# Shaping a minibinder against a Hymenobacter XRE family regulator

A lone tryptophan sits on a strand in the binding site of this XRE family transcriptional regulator from Hymenobacter. The site also takes in a loop bearing phenylalanine, proline and leucine, the start of the chain, and a late helix.

Target sequence: MTVSYADTLLYAQGRLKMLGNGELKPFCEAHQLTYTNVVNLKNGKLKRDEPRLVQRVLASLGIPAQLLRFPLTGKTTWFVLPDAQALASFQTQLTFLTAPKL

The starting binder, 94 residues with three helices: QDEEFEKFLKRYERFEEKMEEFLQRMERRWRELLAQGMSEEDLIRVARYYAQRFEYMMERYEEYEEAYEEMLEENGLSDDESEEARKKHRKASQ

In silico complex, binder last:
Amino acid sequence: MTVSYADTLLYAQGRLKMLGNGELKPFCEAHQLTYTNVVNLKNGKLKRDEPRLVQRVLASLGIPAQLLRFPLTGKTTWFVLPDAQALASFQTQLTFLTAPKL
Amino acid sequence: QDEEFEKFLKRYERFEEKMEEFLQRMERRWRELLAQGMSEEDLIRVARYYAQRFEYMMERYEEYEEAYEEMLEENGLSDDESEEARKKHRKASQ
Repeated sequence: MTVSYADTLLYAQGRLKMLGNGELKPFCEAHQLTYTNVVNLKNGKLKRDEPRLVQRVLASLGIPAQLLRFPLTGKTTWFVLPDAQALASFQTQLTFLTAPKL
Repeated sequence: QDEEFEKFLKRYERFEEKMEEFLQRMERRWRELLAQGMSEEDLIRVARYYAQRFEYMMERYEEYEEAYEEMLEENGLSDDESEEARKKHRKASQ
């Protein structure tokens, strides 16, 4: 079952923002992620779609996903989650992460 | 040979369009269900209802991807050259 690149990016950004300032660098070191790339991802400063980076961040957050690409039509990448439960949990959490603050 | 490859690319392109349309319909359905306040358990049941269609489309996706990689290799294209060929195909299709 799948999630769009746009929603997956929002999910990753929301989860990274919950880490707190001093926690992002240790998180990147623990998961062998390039700190600068993850900061740019978190802050919406990526110059292009980076589905492999998003995939690695997702995996580091405990959500393994496969990439589903459409090379001929040039459509955006989708992420395949392991099962229906993973999809439902992801969508529920995404709703919380993107809810307006009062 | 070139004619058969071009016919394959057109079939593959149509498949990609249909598959993305299916994924977009599923995404809209998920947003509707979440907006209605359905429980996670109910969302899992809906996801399982669509699972057979998704599995079928994934099998077709993998078949197309494998056939495409084989055809590129038979024509002597590298991974870098295959990305460039995909860009040229997208450009020509616009």

All structures and binding effects here are computed, and only experiments could confirm them. Every change is made in the binder, and each mutant is compared with the parent, the best design so far.

## Leu34→Glu, Ala47→Arg, Met58→Gln, Arg86→Ile

The predicted verdict on these changes is sharply reduced binding. In the parent, Leu34, Ala47 and Met58 rest on target Gln91, Ala84 and Leu68 respectively, while binder Arg86 has no steady partner. Making three nonpolar contact residues polar may spoil the packing, but the mutant cannot be placed reliably.

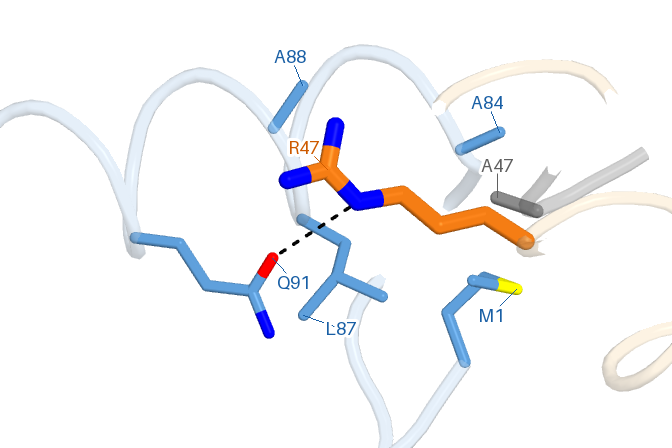
Ala47→Arg, old side chain gray and new orange, with target Met1, Ala84, Leu87, Ala88 and Gln91 in blue. Dashes in these pictures mark polar contacts in a single prediction; some don't hold up in repeat predictions, and the text doesn't count them.

## Leu43→Ile, Ala51→Thr

If you make these helix 2 changes, predicted binding stays about level. Ile43 settles against target Ala88, which leucine only grazes, and position 51 just brushes target Met1 either way. The parent is kept.

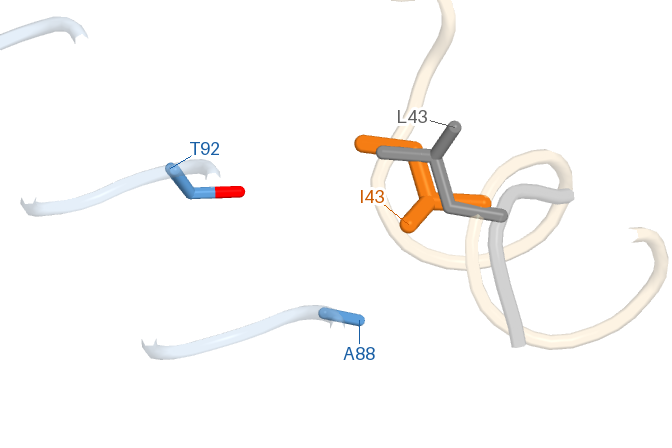
Leu43→Ile beside target Ala88 and Thr92.

## Glu17→Ile, Leu34→Val, Arg45→Glu, Arg90→Lys

This mutant is computed to be inconsequential, so the parent stays. Ile17 still meets target Thr73, and Val34 touches target Thr95 as well as Gln91. Binder Lys90 lets go of target Leu72, and position 45 has no steady partner. These positions seem tolerant, unless their effects cancel.

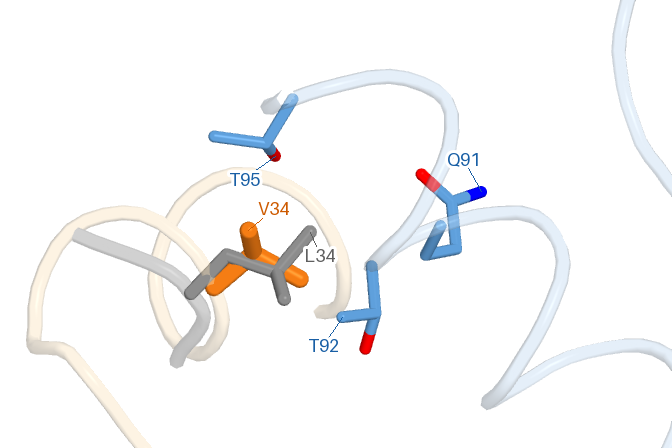
Leu34→Val with target Gln91, Thr92 and Thr95.

## Tyr12→Trp, Glu16→Ser, Glu40→Ser, Tyr61→Val

As a result of these changes, much predicted affinity is lost, and no dependable arrangement emerges. The parent's Glu16 and Tyr61 hydrogen-bond to the target loop's backbone, which serine and valine may be too short to reach. Tyr12 on target Leu72 and Glu40 on target Ala88 and Ser89 could matter too.

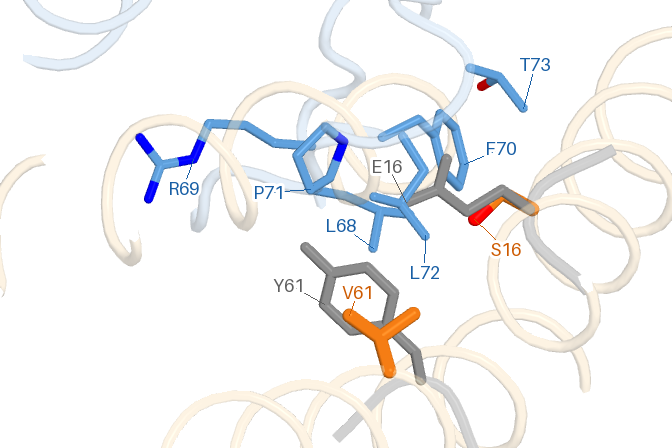
Glu16→Ser and Tyr61→Val, laid onto the parent's pose, with target Leu68 through Thr73.

## Tyr12→Phe, Glu16→Gln, Met19→Phe, Gln24→Glu

The verdict on this helix 1 set is improved predicted binding. Glu24 stays against the target's tryptophan, Trp78, and adds a salt bridge to target Lys75. Phe19 brings a rigid ring to target Leu68 and Phe70, the nonpolar pair methionine touches, and Phe12 remains on target Leu72. Gln16 keeps the hydrogen bond to that leucine's backbone but drops those to target Thr73.

The new charge pair and aromatic packing are plausible causes, though neither is tested alone. This mutant becomes the parent.

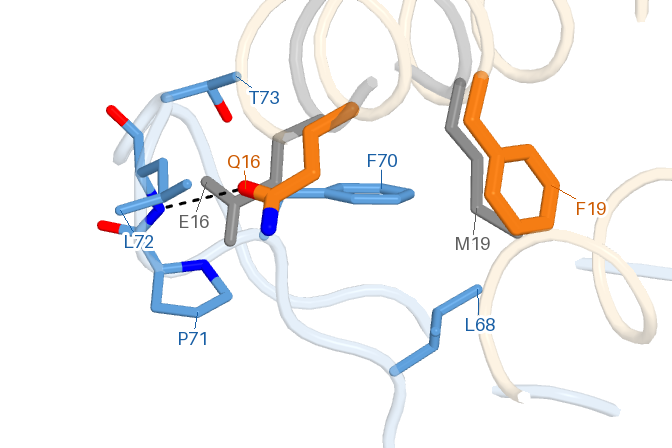
Glu16→Gln and Met19→Phe with target Leu68, Phe70, Leu72 and Thr73.

## Glu17→Tyr, Phe19→Pro, Leu34→Lys, Leu43→Phe

Make these changes and predicted binding goes steeply down. With no trustworthy complex to inspect, proline is the natural suspect: it removes the ring lying on target Leu68 and Phe70 and, lacking a backbone NH, probably disrupts helix 1. The other three may contribute.

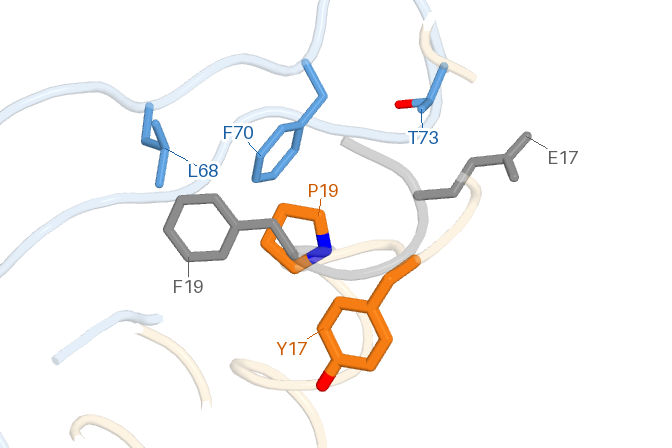
Phe19→Pro and Glu17→Tyr, overlaid on the parent's pose, with target Leu68, Phe70 and Thr73.

## Glu20→Gln, Glu27→Arg

The model judges this pair detrimental. Arg27 turns a like-charge pairing with target Asp7 into a salt bridge, but loses a hydrogen bond to the backbone of target Ser4. Gln20 bonds to target Thr73, giving up target Trp78 and the Thr76 backbone. An attractive new charge pair apparently cannot repay these losses.

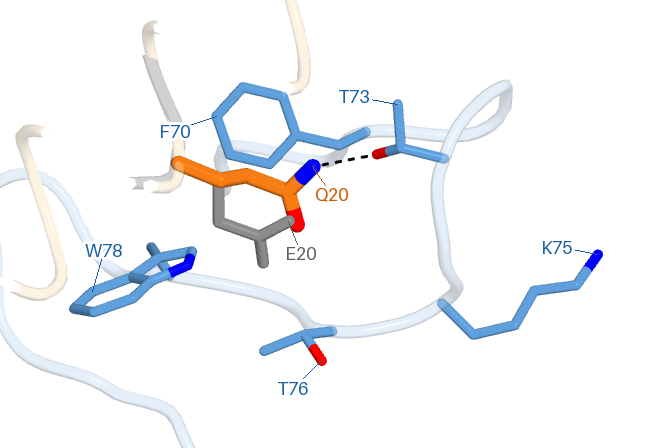
Glu20→Gln among target Phe70, Thr73, Thr76 and Trp78.

## Glu20→Asn, Ile44→Asn, Ser93→Thr, Gln94→His

With these changes, modelled affinity is lost. The shorter Asn20 still hydrogen-bonds to target Trp78, but no longer lies against it or reaches the target's Thr76 backbone. Asn44 loosens the contact with target Gln85. The binder's last two residues have no steady partners, so suspicion falls on positions 20 and 44.

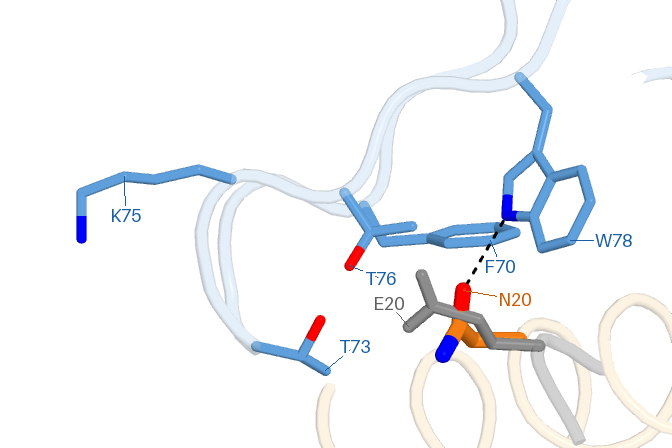
Glu20→Asn with target Phe70, Thr76 and Trp78.

## Glu20→Asp, Glu27→Arg, Arg48→Met, Gln94→Leu

The computed verdict here is greatly reduced binding. Asp20 keeps the charge yet sheds the same contacts as asparagine, suggesting that reach matters. Arg27 again trades the target's Ser4 backbone for Asp7, Met48 only skims target Ala84, and binder Leu94 stays unengaged.

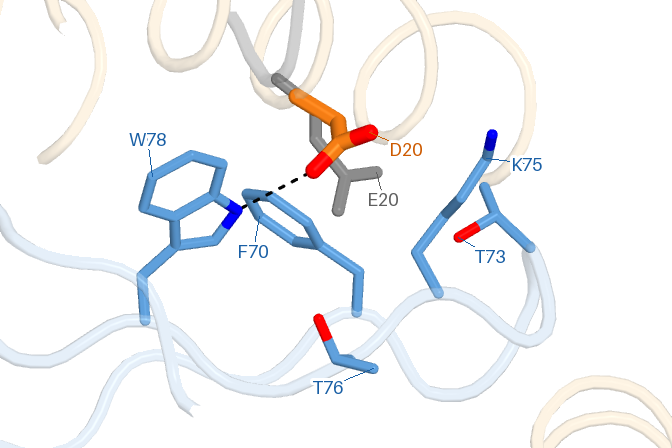
Glu20→Asp with target Phe70, Thr76 and Trp78.

## Ile44→Ala, Tyr61→Phe

If you make this helix 2 pair, predicted binding goes up. Without its hydroxyl, the ring at 61 gives up a hydrogen bond to the backbone of target Arg69 and lies against target Phe70 and Pro71 as well as Leu68. Ala44 still touches target Gln85. Nearby, Gln16 gains a hydrogen bond to the target's Thr73 backbone, and Glu40 gains one to target Gln85.

Broader nonpolar packing may outweigh the lost bond, although alanine could share the credit. Both changes carry forward into the new parent.

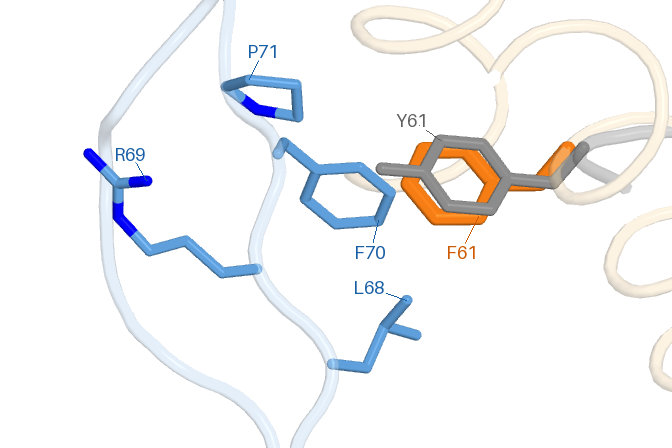
Tyr61→Phe with target Leu68, Arg69, Phe70 and Pro71.

## Glu20→Met, Glu27→Ser, Leu43→Trp, Arg48→Phe

This mutant is predicted to be strongly detrimental. Met20 keeps target Phe70 but cannot reproduce glutamate's hydrogen bonds to target Thr73 and Trp78. Ser27 loses target Ser4, Trp43 scarcely meets target Ala88, and Phe48 leaves target Ala84. The Glu24 salt bridge also goes, so the polar network seems to unravel.

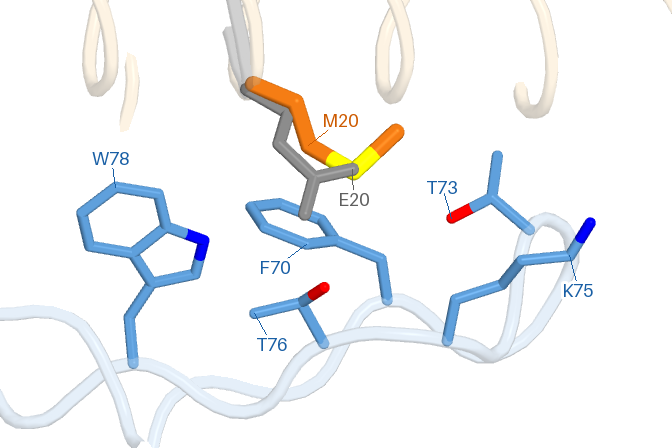
Glu20→Met with target Phe70, Thr73, Lys75 and Trp78.

## Glu13→Ser, Glu40→Gln, Ala47→Gln, Arg48→Ala

As a result of this set, computed affinity falls. Gln47 gains target Met1 and Leu87, but Gln40 loses its hold on target Gln85, Ala88 and Ser89. Ala48 leaves target Ala84, and Ser13 only grazes target Leu72. The scattered losses probably outweigh the local gain.

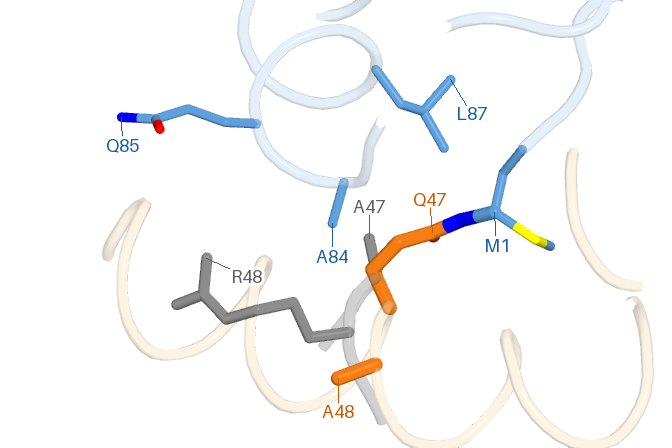
Ala47→Gln and Arg48→Ala with target Met1, Ala84, Gln85 and Leu87.

## Trp30→Val, Glu40→Ile

The verdict on this pair is much weaker predicted binding. The small Val30 keeps target Gln91 but loses Leu87, and Ile40 cannot hydrogen-bond to target Gln85. Both likely loosen the grip on that helix. The unchanged Glu20 also parts from target Trp78, showing how far effects can travel.

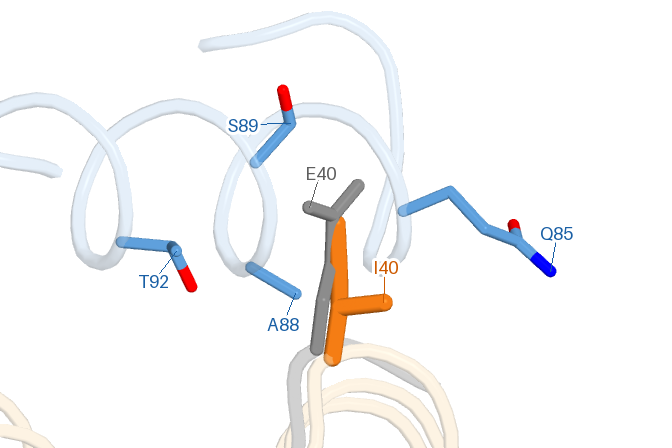
Glu40→Ile with target Gln85, Ala88, Ser89 and Thr92.

## Gln16→Asn, Phe19→Tyr, Leu23→Glu, Phe54→Leu

Make these four changes and expected binding drops sharply, leaving the binder's placement uncertain. The parent's Leu23 nestles against target Thr2, Phe70 and Trp78, where a charge is probably costly. Leu54 offers less surface to target Met1, Thr2 and Val80, Asn16 shortens a hydrogen-bonding arm, and Tyr19 adds a hydroxyl at a nonpolar contact.

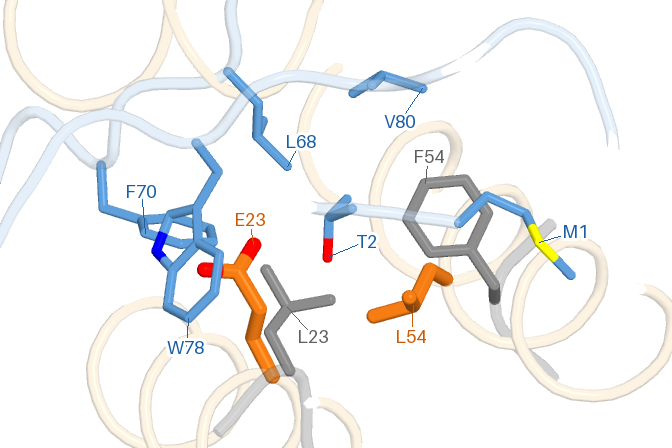
Leu23→Glu and Phe54→Leu, placed on the parent's pose, with target Met1, Thr2, Phe70, Trp78 and Val80.

## Met26→Leu, Arg31→Lys

The model finds this helix 1 pair strongly detrimental. Lys31 keeps the salt bridge to target Asp7, and position 26, previously unengaged, brushes target Met1. These local contacts do not explain the drop, though hydrogen bonds vanish farther off, from Gln16 to target Thr73 and from Glu20 to target Trp78.

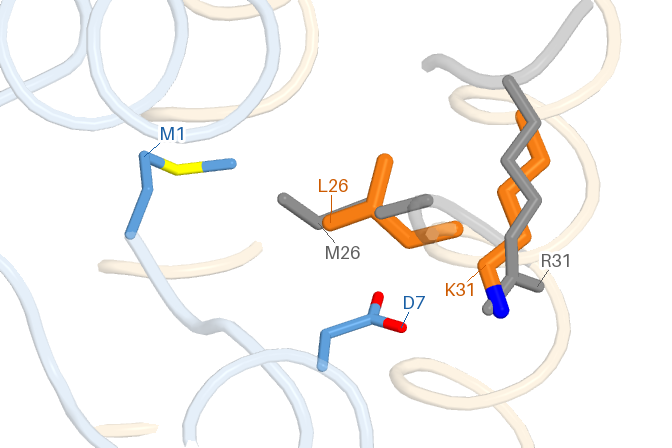
Arg31→Lys and Met26→Leu with target Met1 and Asp7.

## Glu27→Ser, Glu40→Ile

These two changes cost a great deal of predicted affinity. Ser27 loses the hydrogen bonds to target Ser4, Ile40 leaves target Gln85, Ala88 and Ser89, and Glu24's bridge to target Lys75 breaks. Removing the like charge near target Asp7 seems poor compensation.

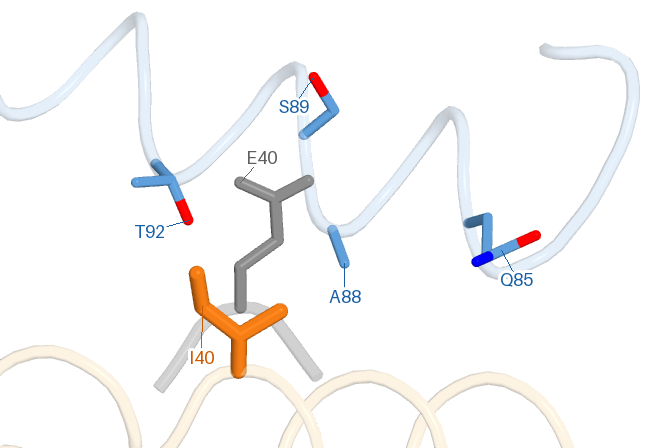
Glu40→Ile beside target Gln85, Ala88, Ser89 and Thr92.

## Glu13→Ile, Met26→Phe, Ala44→Ser, Phe61→Tyr

The modelled verdict on these changes is greatly reduced binding. Tyr61 recovers its bond to the target's Arg69 backbone but loses target Phe70 and Pro71, and the Glu24 salt bridge disappears. Ile13 adds target Thr73, Phe26 adds target Met1 and Leu87, and Ser44 keeps target Gln85. The result fits a preference for phenylalanine at 61 without isolating it.

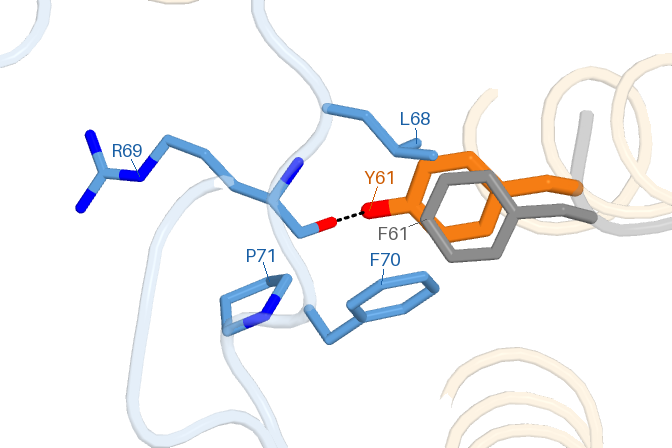
Phe61→Tyr with target Leu68, Arg69, Phe70 and Pro71.

## What this target wants

The best design carries Tyr12→Phe, Glu16→Gln, Met19→Phe, Gln24→Glu, Ile44→Ala and Tyr61→Phe. Its predicted binding is far better than the starting binder's, and its interface is confidently modelled.

Final sequence: QDEEFEKFLKRFERFQEKFEEFLERMERRWRELLAQGMSEEDLARVARYYAQRFEYMMERFEEYEEAYEEMLEENGLSDDESEEARKKHRKASQ

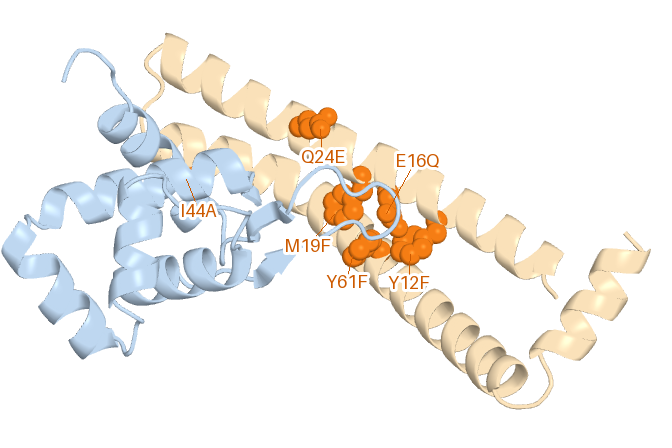
The final complex, target pale blue and binder pale orange, with side chains that differ from the start as orange spheres.

The predictions favor nonpolar cover for the target's Leu68, Phe70, Pro71 and Leu72, supplied by binder Phe12, Phe19, Met58 and Phe61. They also favor Leu23 against target Trp78, Phe54 against target Met1 and Val80, and a large ring at binder position 30 against target Leu87.

Around this packing, they favor long polar side chains. Gln16 bonds to the target loop's backbone and Arg31 pairs with target Asp7, while binder glutamates 20, 24, 27 and 40 engage target Trp78, Lys75, Ser4 and Gln85 respectively.

Every mutant that replaces Glu20, Glu27 or Glu40 is predicted to bind worse. The predictions also argue against proline within helix 1, charge at the nonpolar contacts of positions 23 and 47, and assuming that conservative swaps are safe. Since changes always come in groups, each of these preferences remains an inference.